# Side-chain swaps in a minibinder against an IS200-like transposase domain

The target was the transposase IS200-like domain-containing protein from Spirochaetes bacterium GWB1_48_6.

Target sequence: MRKPRKLLEDARYHVTARTVHKRLLIENPEVKEMFLEVLERAKSKFTFKIDNFVLMNNHFHLIIQPGKSTSLSTIMKWILQTFAIRYNKANKLWGHFWGGRFFSSIIPNFKEYLRIFVYIDQNPVVVNLVKKAEDWLWGALSFRRRGCKKIIDDDMPWLQLCFPRHKQLLLT

Starting binder: MSVAERFAAALVKAATDEEIEAEPNAYAQYLLNNPDLSMEEKREQAQKYLILVAEGLDEEKRRNQ

All structures and binding outcomes here were predicted from modelled interfaces, not measured.

## Lys13→Phe

With Lys13→Phe in the binder's first helix, the predicted verdict was weaker binding. Both side chains only grazed the target's Lys111, so the ring found no new surface. The binder shifted and lost its contacts with the target's Arg145, including a salt bridge from its own Glu40.

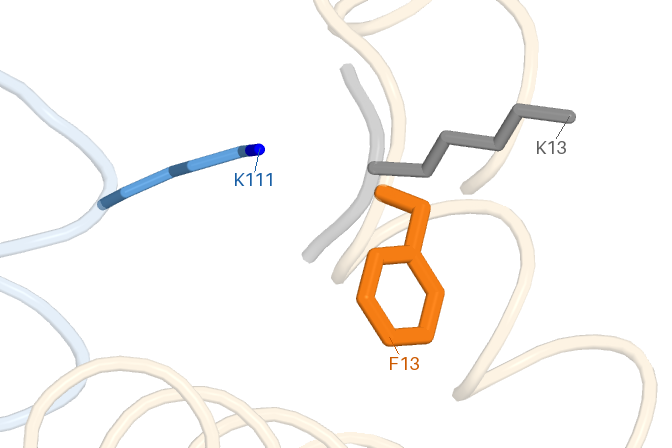
Lys13→Phe beside Lys111, with the old side chain in gray, the new one in orange and target residues in blue. The close-ups each come from a single predicted structure, whose polar contacts are dashed; the text goes by what most predictions agree on, which may be fewer bonds.

## Gln29→Asn and Leu50→Lys

Set against the incumbent, still the starting design, this variant was a far weaker predicted binder, with no reliable placement. Gln29 had only brushed the target's Leu161, but Leu50, in the third helix, had rested on its Trp158 and Phe163. A charge against those rings seems the likelier problem, though neither swap was tested alone.

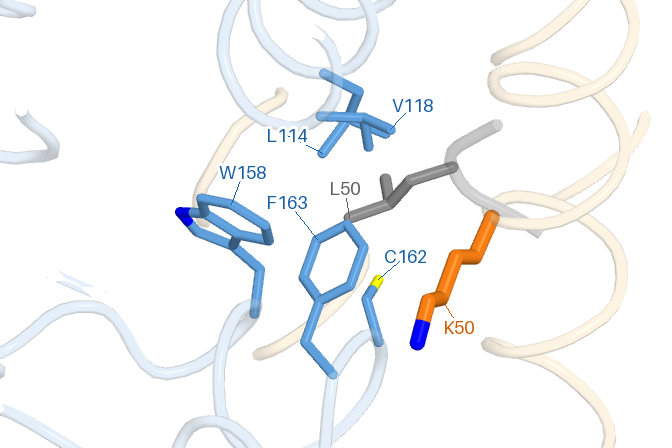
Leu50→Lys with the target's Trp158, Cys162 and Phe163.

## Asp17→Ser and Asp58→Met

When Asp17→Ser and Asp58→Met were introduced, predicted binding fell sharply and the binder's position became uncertain. The aspartates had formed salt bridges with the target's Arg2 and Arg115, respectively, which neutral side chains cannot do.

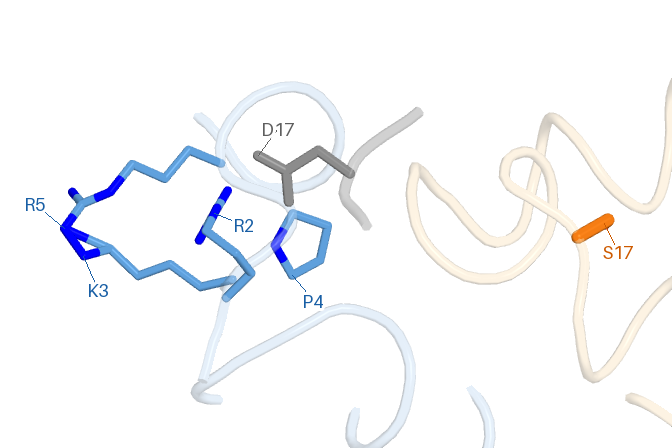
Asp17→Ser, overlaid on the earlier pose, with the target's Arg2 through Arg5.

## Ala14→Trp and Gln29→Leu

For Ala14→Trp with Gln29→Leu, the forecast was a large impairment. Ala14, in a loop, had hydrogen-bonded through its backbone to the target's Lys111, while Gln29 lay at the interface's edge. A bulky indole may have disturbed the loop, but no dependable complex emerged to show it.

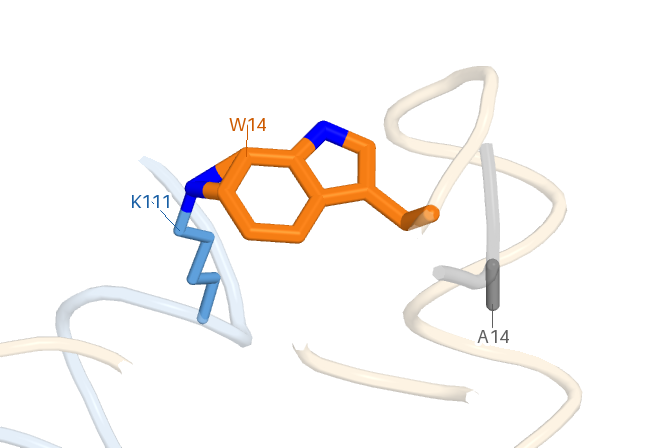
Ala14→Trp near the target's Lys111.

## Glu21→Arg

The Glu21→Arg variant was predicted to bind far more weakly than the incumbent and had no convincing pose. Glu21, in the second helix, had lacked a stable partner, so lost contacts cannot explain this. The charge reversal may have been unwelcome near the target's basic N-terminus.

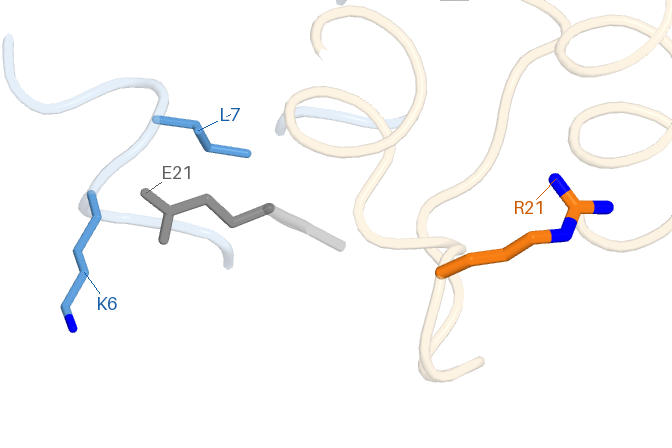
Glu21→Arg, overlaid on the earlier pose, with the target's Lys6 and Leu7.

## Met39→Ile and Asp58→Leu

With Met39→Ile and Asp58→Leu in place, modelled binding dropped steeply, leaving no trustworthy pose. Met39 had lain against the target's Leu170. Asp58's bridge to the target's Arg115 had now been removed in two much weaker variants, suggesting that it mattered, although both carried another swap.

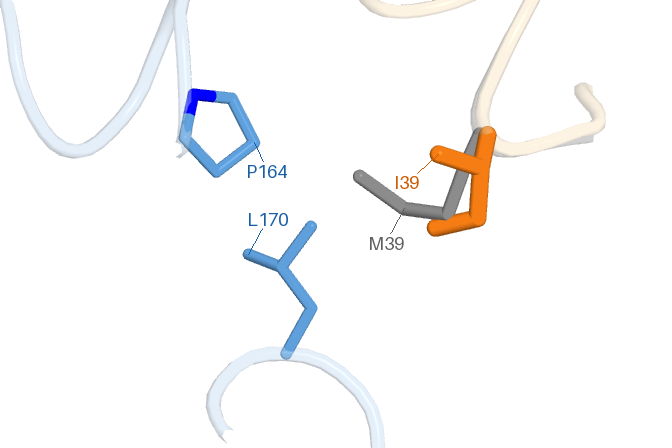
Met39→Ile, overlaid on the earlier pose, with the target's Pro164 and Leu170.

## Val12→Ala and Leu32→Phe

The prediction for Val12→Ala with Leu32→Phe was much poorer binding, without a credible docked structure. Val12 had bonded to the target's Lys111 through its backbone, which alanine could also do, and Leu32 had merely skimmed the target's Leu161. Those contacts leave the loss unexplained.

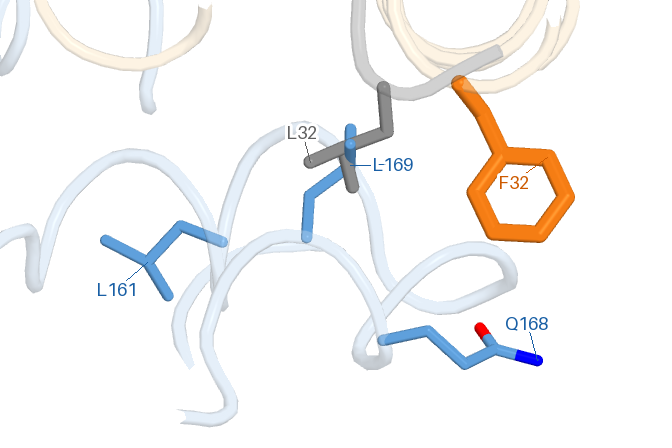
Leu32→Phe with the target's Leu161, Gln168 and Leu169.

## Pro24→Ala

The Pro24→Ala variant was a stronger predicted binder and became the incumbent. Proline had sat against the target's Phe110 and Trp158, whereas alanine, in a shifted pose, met Cys162 and Phe163. The binder's Asp17 now reached the target's Arg5, Lys6 and Leu7, though the Glu40 salt bridge was lost. Removing proline's rigid ring may have let the second helix settle differently.

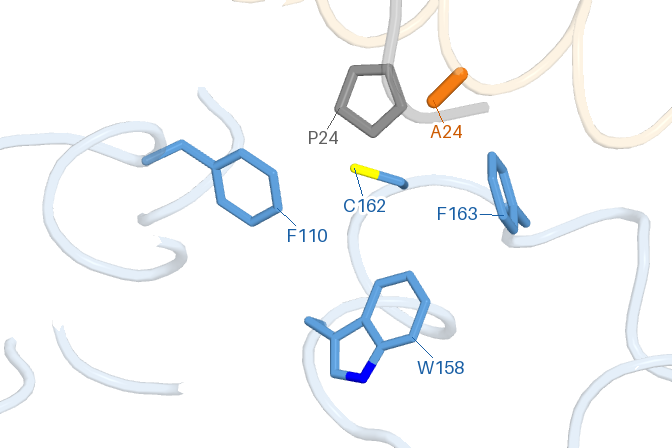
Pro24→Ala with the target's Phe110, Trp158, Cys162 and Phe163.

## Glu21→Phe

When Glu21→Phe entered the new incumbent, predicted binding held steady, and the swap was not kept. Glu21 had by now acquired a salt bridge to the target's Arg5 and a contact with Leu7; phenylalanine retained only the latter. The binder moved and its Glu40 paired with the target's Arg145 again, perhaps in compensation.

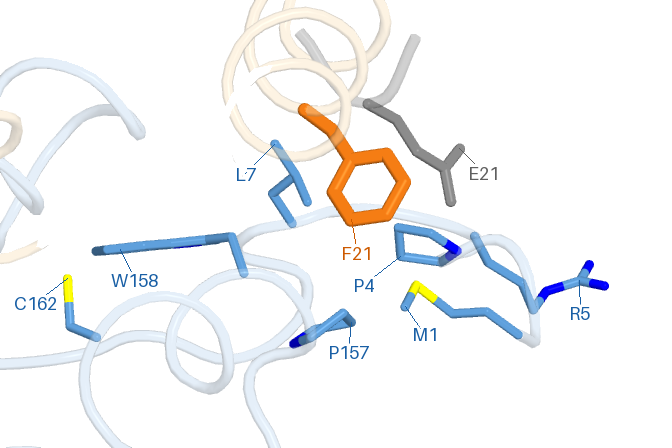
Glu21→Phe with target residues including Arg5, Leu7 and Trp158.

## Asp17→Thr and Leu32→Glu

For Asp17→Thr with Leu32→Glu, the computed verdict was impairment. Threonine still touched the target's Leu7 but gave up aspartate's hydrogen bond to that residue's backbone and its contacts with Arg5 and Lys6. Glu32 hydrogen-bonded to the target's His166 but lost leucine's packing on Leu169. Either trade could have been costly.

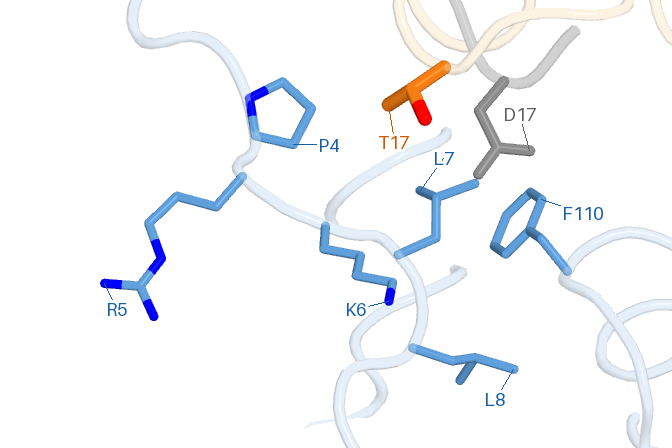
Asp17→Thr with the target's Arg5, Lys6 and Leu7.

## Asn25→Glu

The Asn25→Glu variant was predicted to bind about as well as the incumbent, which stayed. This second-helix position exchanged packing on the target's Phe163 for a hydrogen bond to His166. Gains and losses elsewhere apparently balanced too.

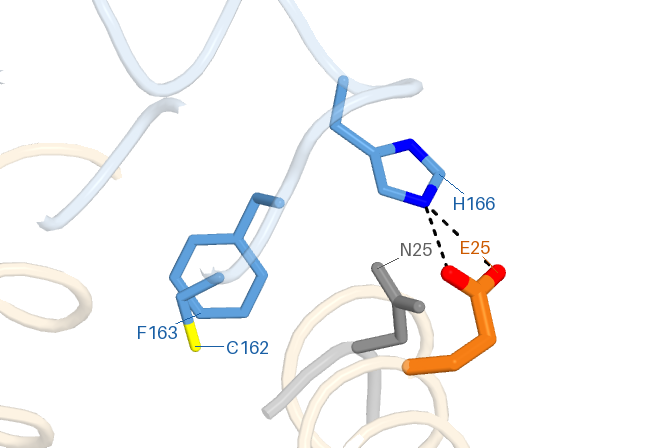
Asn25→Glu with the target's Cys162, Phe163 and His166.

## Leu57→Ser and Lys61→Arg

Introducing Leu57→Ser and Lys61→Arg, late in the third helix, sharply reduced predicted binding. Arginine preserved lysine's salt bridge to the target's Glu112 and its awkward proximity to the positive Arg115. Leucine had nestled against the target's Lys111 and Arg115, while serine scarcely reached Lys111, making lost packing the more plausible cause.

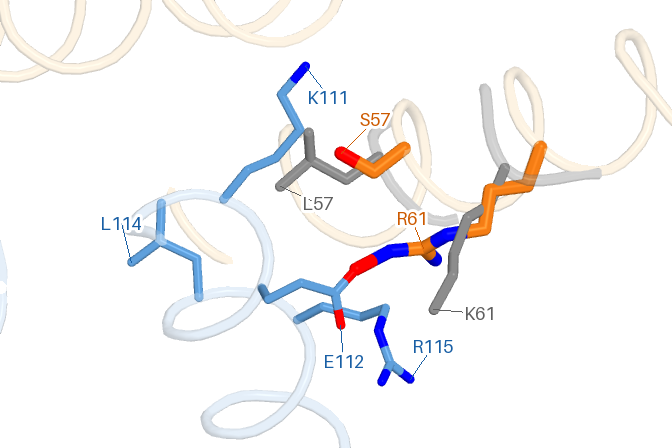
Leu57→Ser and Lys61→Arg with the target's Lys111, Glu112 and Arg115.

## Leu57→Met

For Leu57→Met alone, the forecast was a large loss of binding. Methionine touched the same target residues, Lys111 and Arg115, although the binder's distant Asp17 lost Arg5 and Lys6. The contacts hardly account for so large a drop; leucine's branched shape may fit better than a flexible chain.

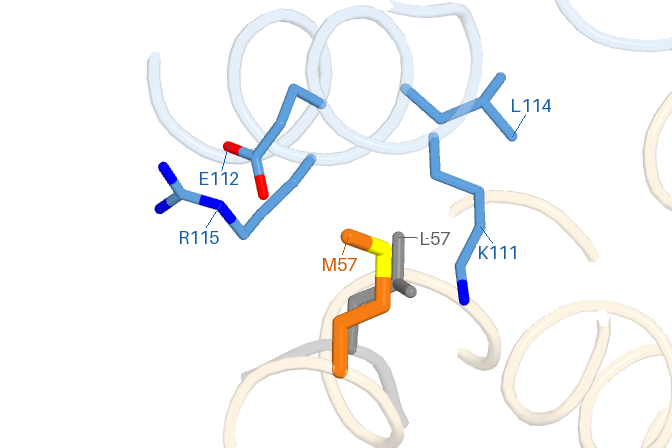
Leu57→Met with the target's Lys111, Leu114 and Arg115.

## Val53→Arg

Against the incumbent, Val53→Arg gave a far weaker predicted binder with no settled pose. Valine, in the third helix, had made only glancing contact with the target's Leu114. A long, charged side chain probably fitted poorly beside that nonpolar surface.

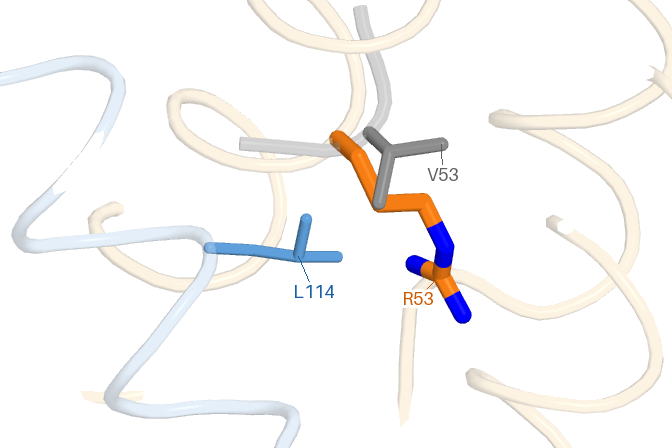
Val53→Arg near the target's Leu114.

## Val12→Phe and Glu18→Asn

When Val12→Phe and Glu18→Asn were introduced, modelled binding declined steeply. Val12's backbone bond to the target's Lys111 and Glu18's packing on its Arg5 vanished, and neither replacement found a lasting partner. The displaced binder also lost the bond from its Ala14 to Lys111, suggesting that this end had come loose.

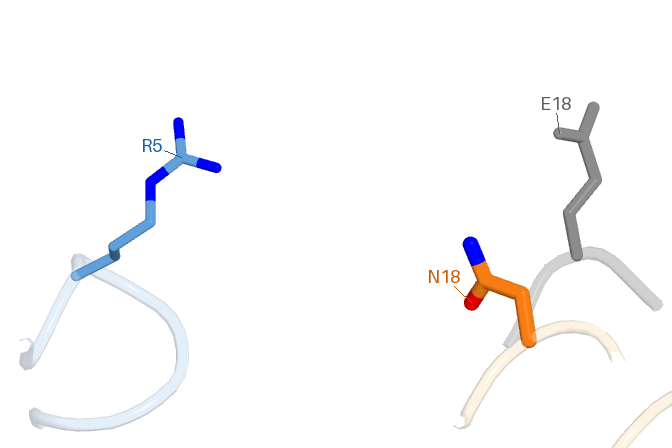
Glu18→Asn near the target's Arg5.

## Ile20→Ala and Arg43→Gln

The predicted verdict on Ile20→Ala with Arg43→Gln was a large improvement, and both were carried forward. Ile20 had touched the target's Leu7, Phe110 and Lys111; alanine kept only Phe110. Arg43 had lain against the target's Met156 and Thr172, whereas glutamine packed on Arg145 and Phe163.

The binder repositioned, its Asp17 leaving the target's N-terminus for Asn109 and Phe110, and its Leu11 meeting the target's Leu114. Less bulk at position 20 may have allowed a closer fit, and a neutral position 43 would avoid repelling Arg145, but the two effects were never separated.

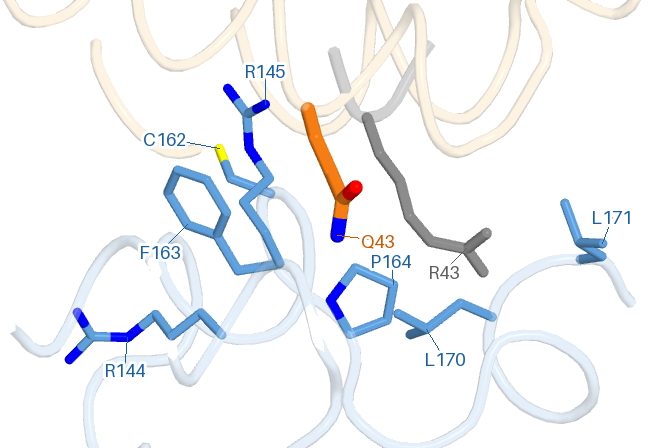
Arg43→Gln with the target's Arg145, Cys162 and Phe163.

## Val12→Glu and Lys42→Met

The variant with Val12→Glu and Lys42→Met roughly matched the incumbent in predicted binding and was set aside. Glu12 kept the bond to the target's Lys111, as a backbone interaction permits. Met42 reached the target's Cys162, where lysine had lacked a partner, but the binder's Glu60 lost a salt bridge to Lys111.

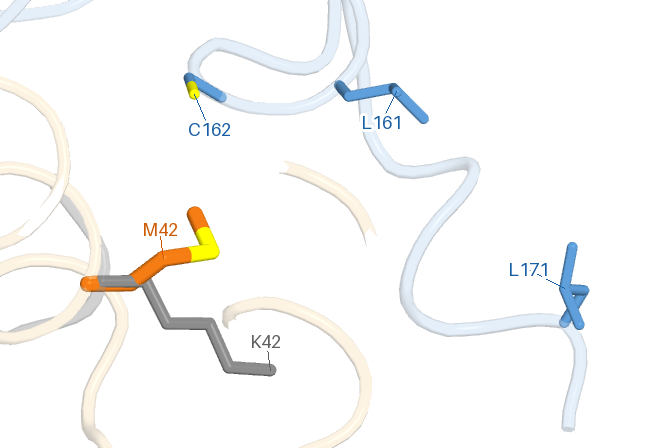
Lys42→Met with the target's Leu161, Cys162 and Leu171.

## Asp17→Ser and Ala20→Gly

With Asp17→Ser and Ala20→Gly, expected binding fell a long way. Asp17 had packed on the target's Asn109 and Phe110 and hydrogen-bonded to the latter's backbone, while Ala20 had touched Phe110. Neither replacement held a contact, and the shifted binder lost its backbone bonds to the target's Lys111. Glycine may also have loosened the helix.

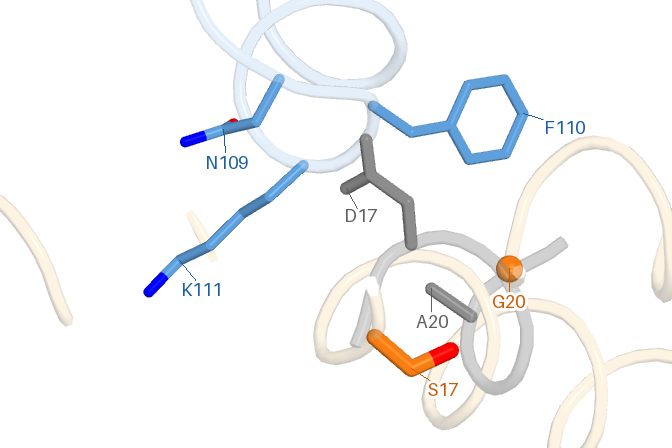
Asp17→Ser and Ala20→Gly with the target's Asn109, Phe110 and Lys111.

## Ala46→Leu

For Ala46→Leu, the prediction was improved binding, and the swap was kept. Both side chains met the target's Cys162 from the third helix, but leucine probably filled the nonpolar space more fully. The binder's Met39 also moved from the target's Pro164 to Cys162.

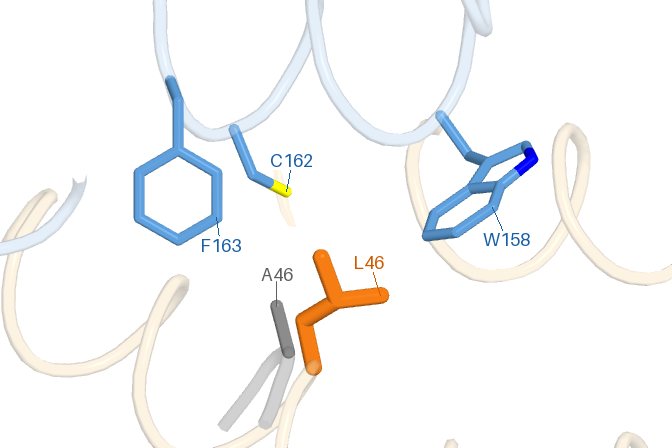
Ala46→Leu with the target's Trp158, Cys162 and Phe163.

## What the predictions favor

The best design combined Ile20→Ala, Pro24→Ala, Arg43→Gln and Ala46→Leu. It was predicted to bind far better than the start, with a confidently modelled interface.

Final binder: MSVAERFAAALVKAATDEEAEAEANAYAQYLLNNPDLSMEEKQEQLQKYLILVAEGLDEEKRRNQ

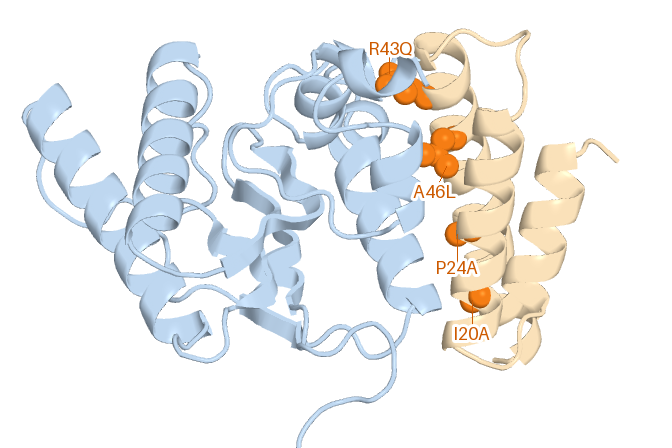
The final complex, with the target in pale blue, the binder in pale orange and the changed side chains as orange spheres.

The predictions favor small, nonpolar side chains at binder positions 20 and 24, facing the target's Phe110 and Trp158. Larger hydrophobic residues suit the third helix: Leu46 against the target's Cys162, Leu50 against Trp158, and Leu57 against Lys111 and Arg115, where even methionine fared badly.

Polar contacts surround this packing. The favored binder has neutral glutamines at 43 and 47 beside the target's Arg145, Asp17 at the backbone of the target's Phe110, and backbone bonds from positions 12 and 14 to the target's Lys111. Its Asp58 and Lys61 pair with the target's Arg115 and Glu112.

The predictions argue against arginine at binder positions 21 and 53 and phenylalanine at 13. More tentatively, since these swaps came in pairs, they discourage lysine at 50, glycine at 20, tryptophan at 14, and giving up either Asp17 or Asp58.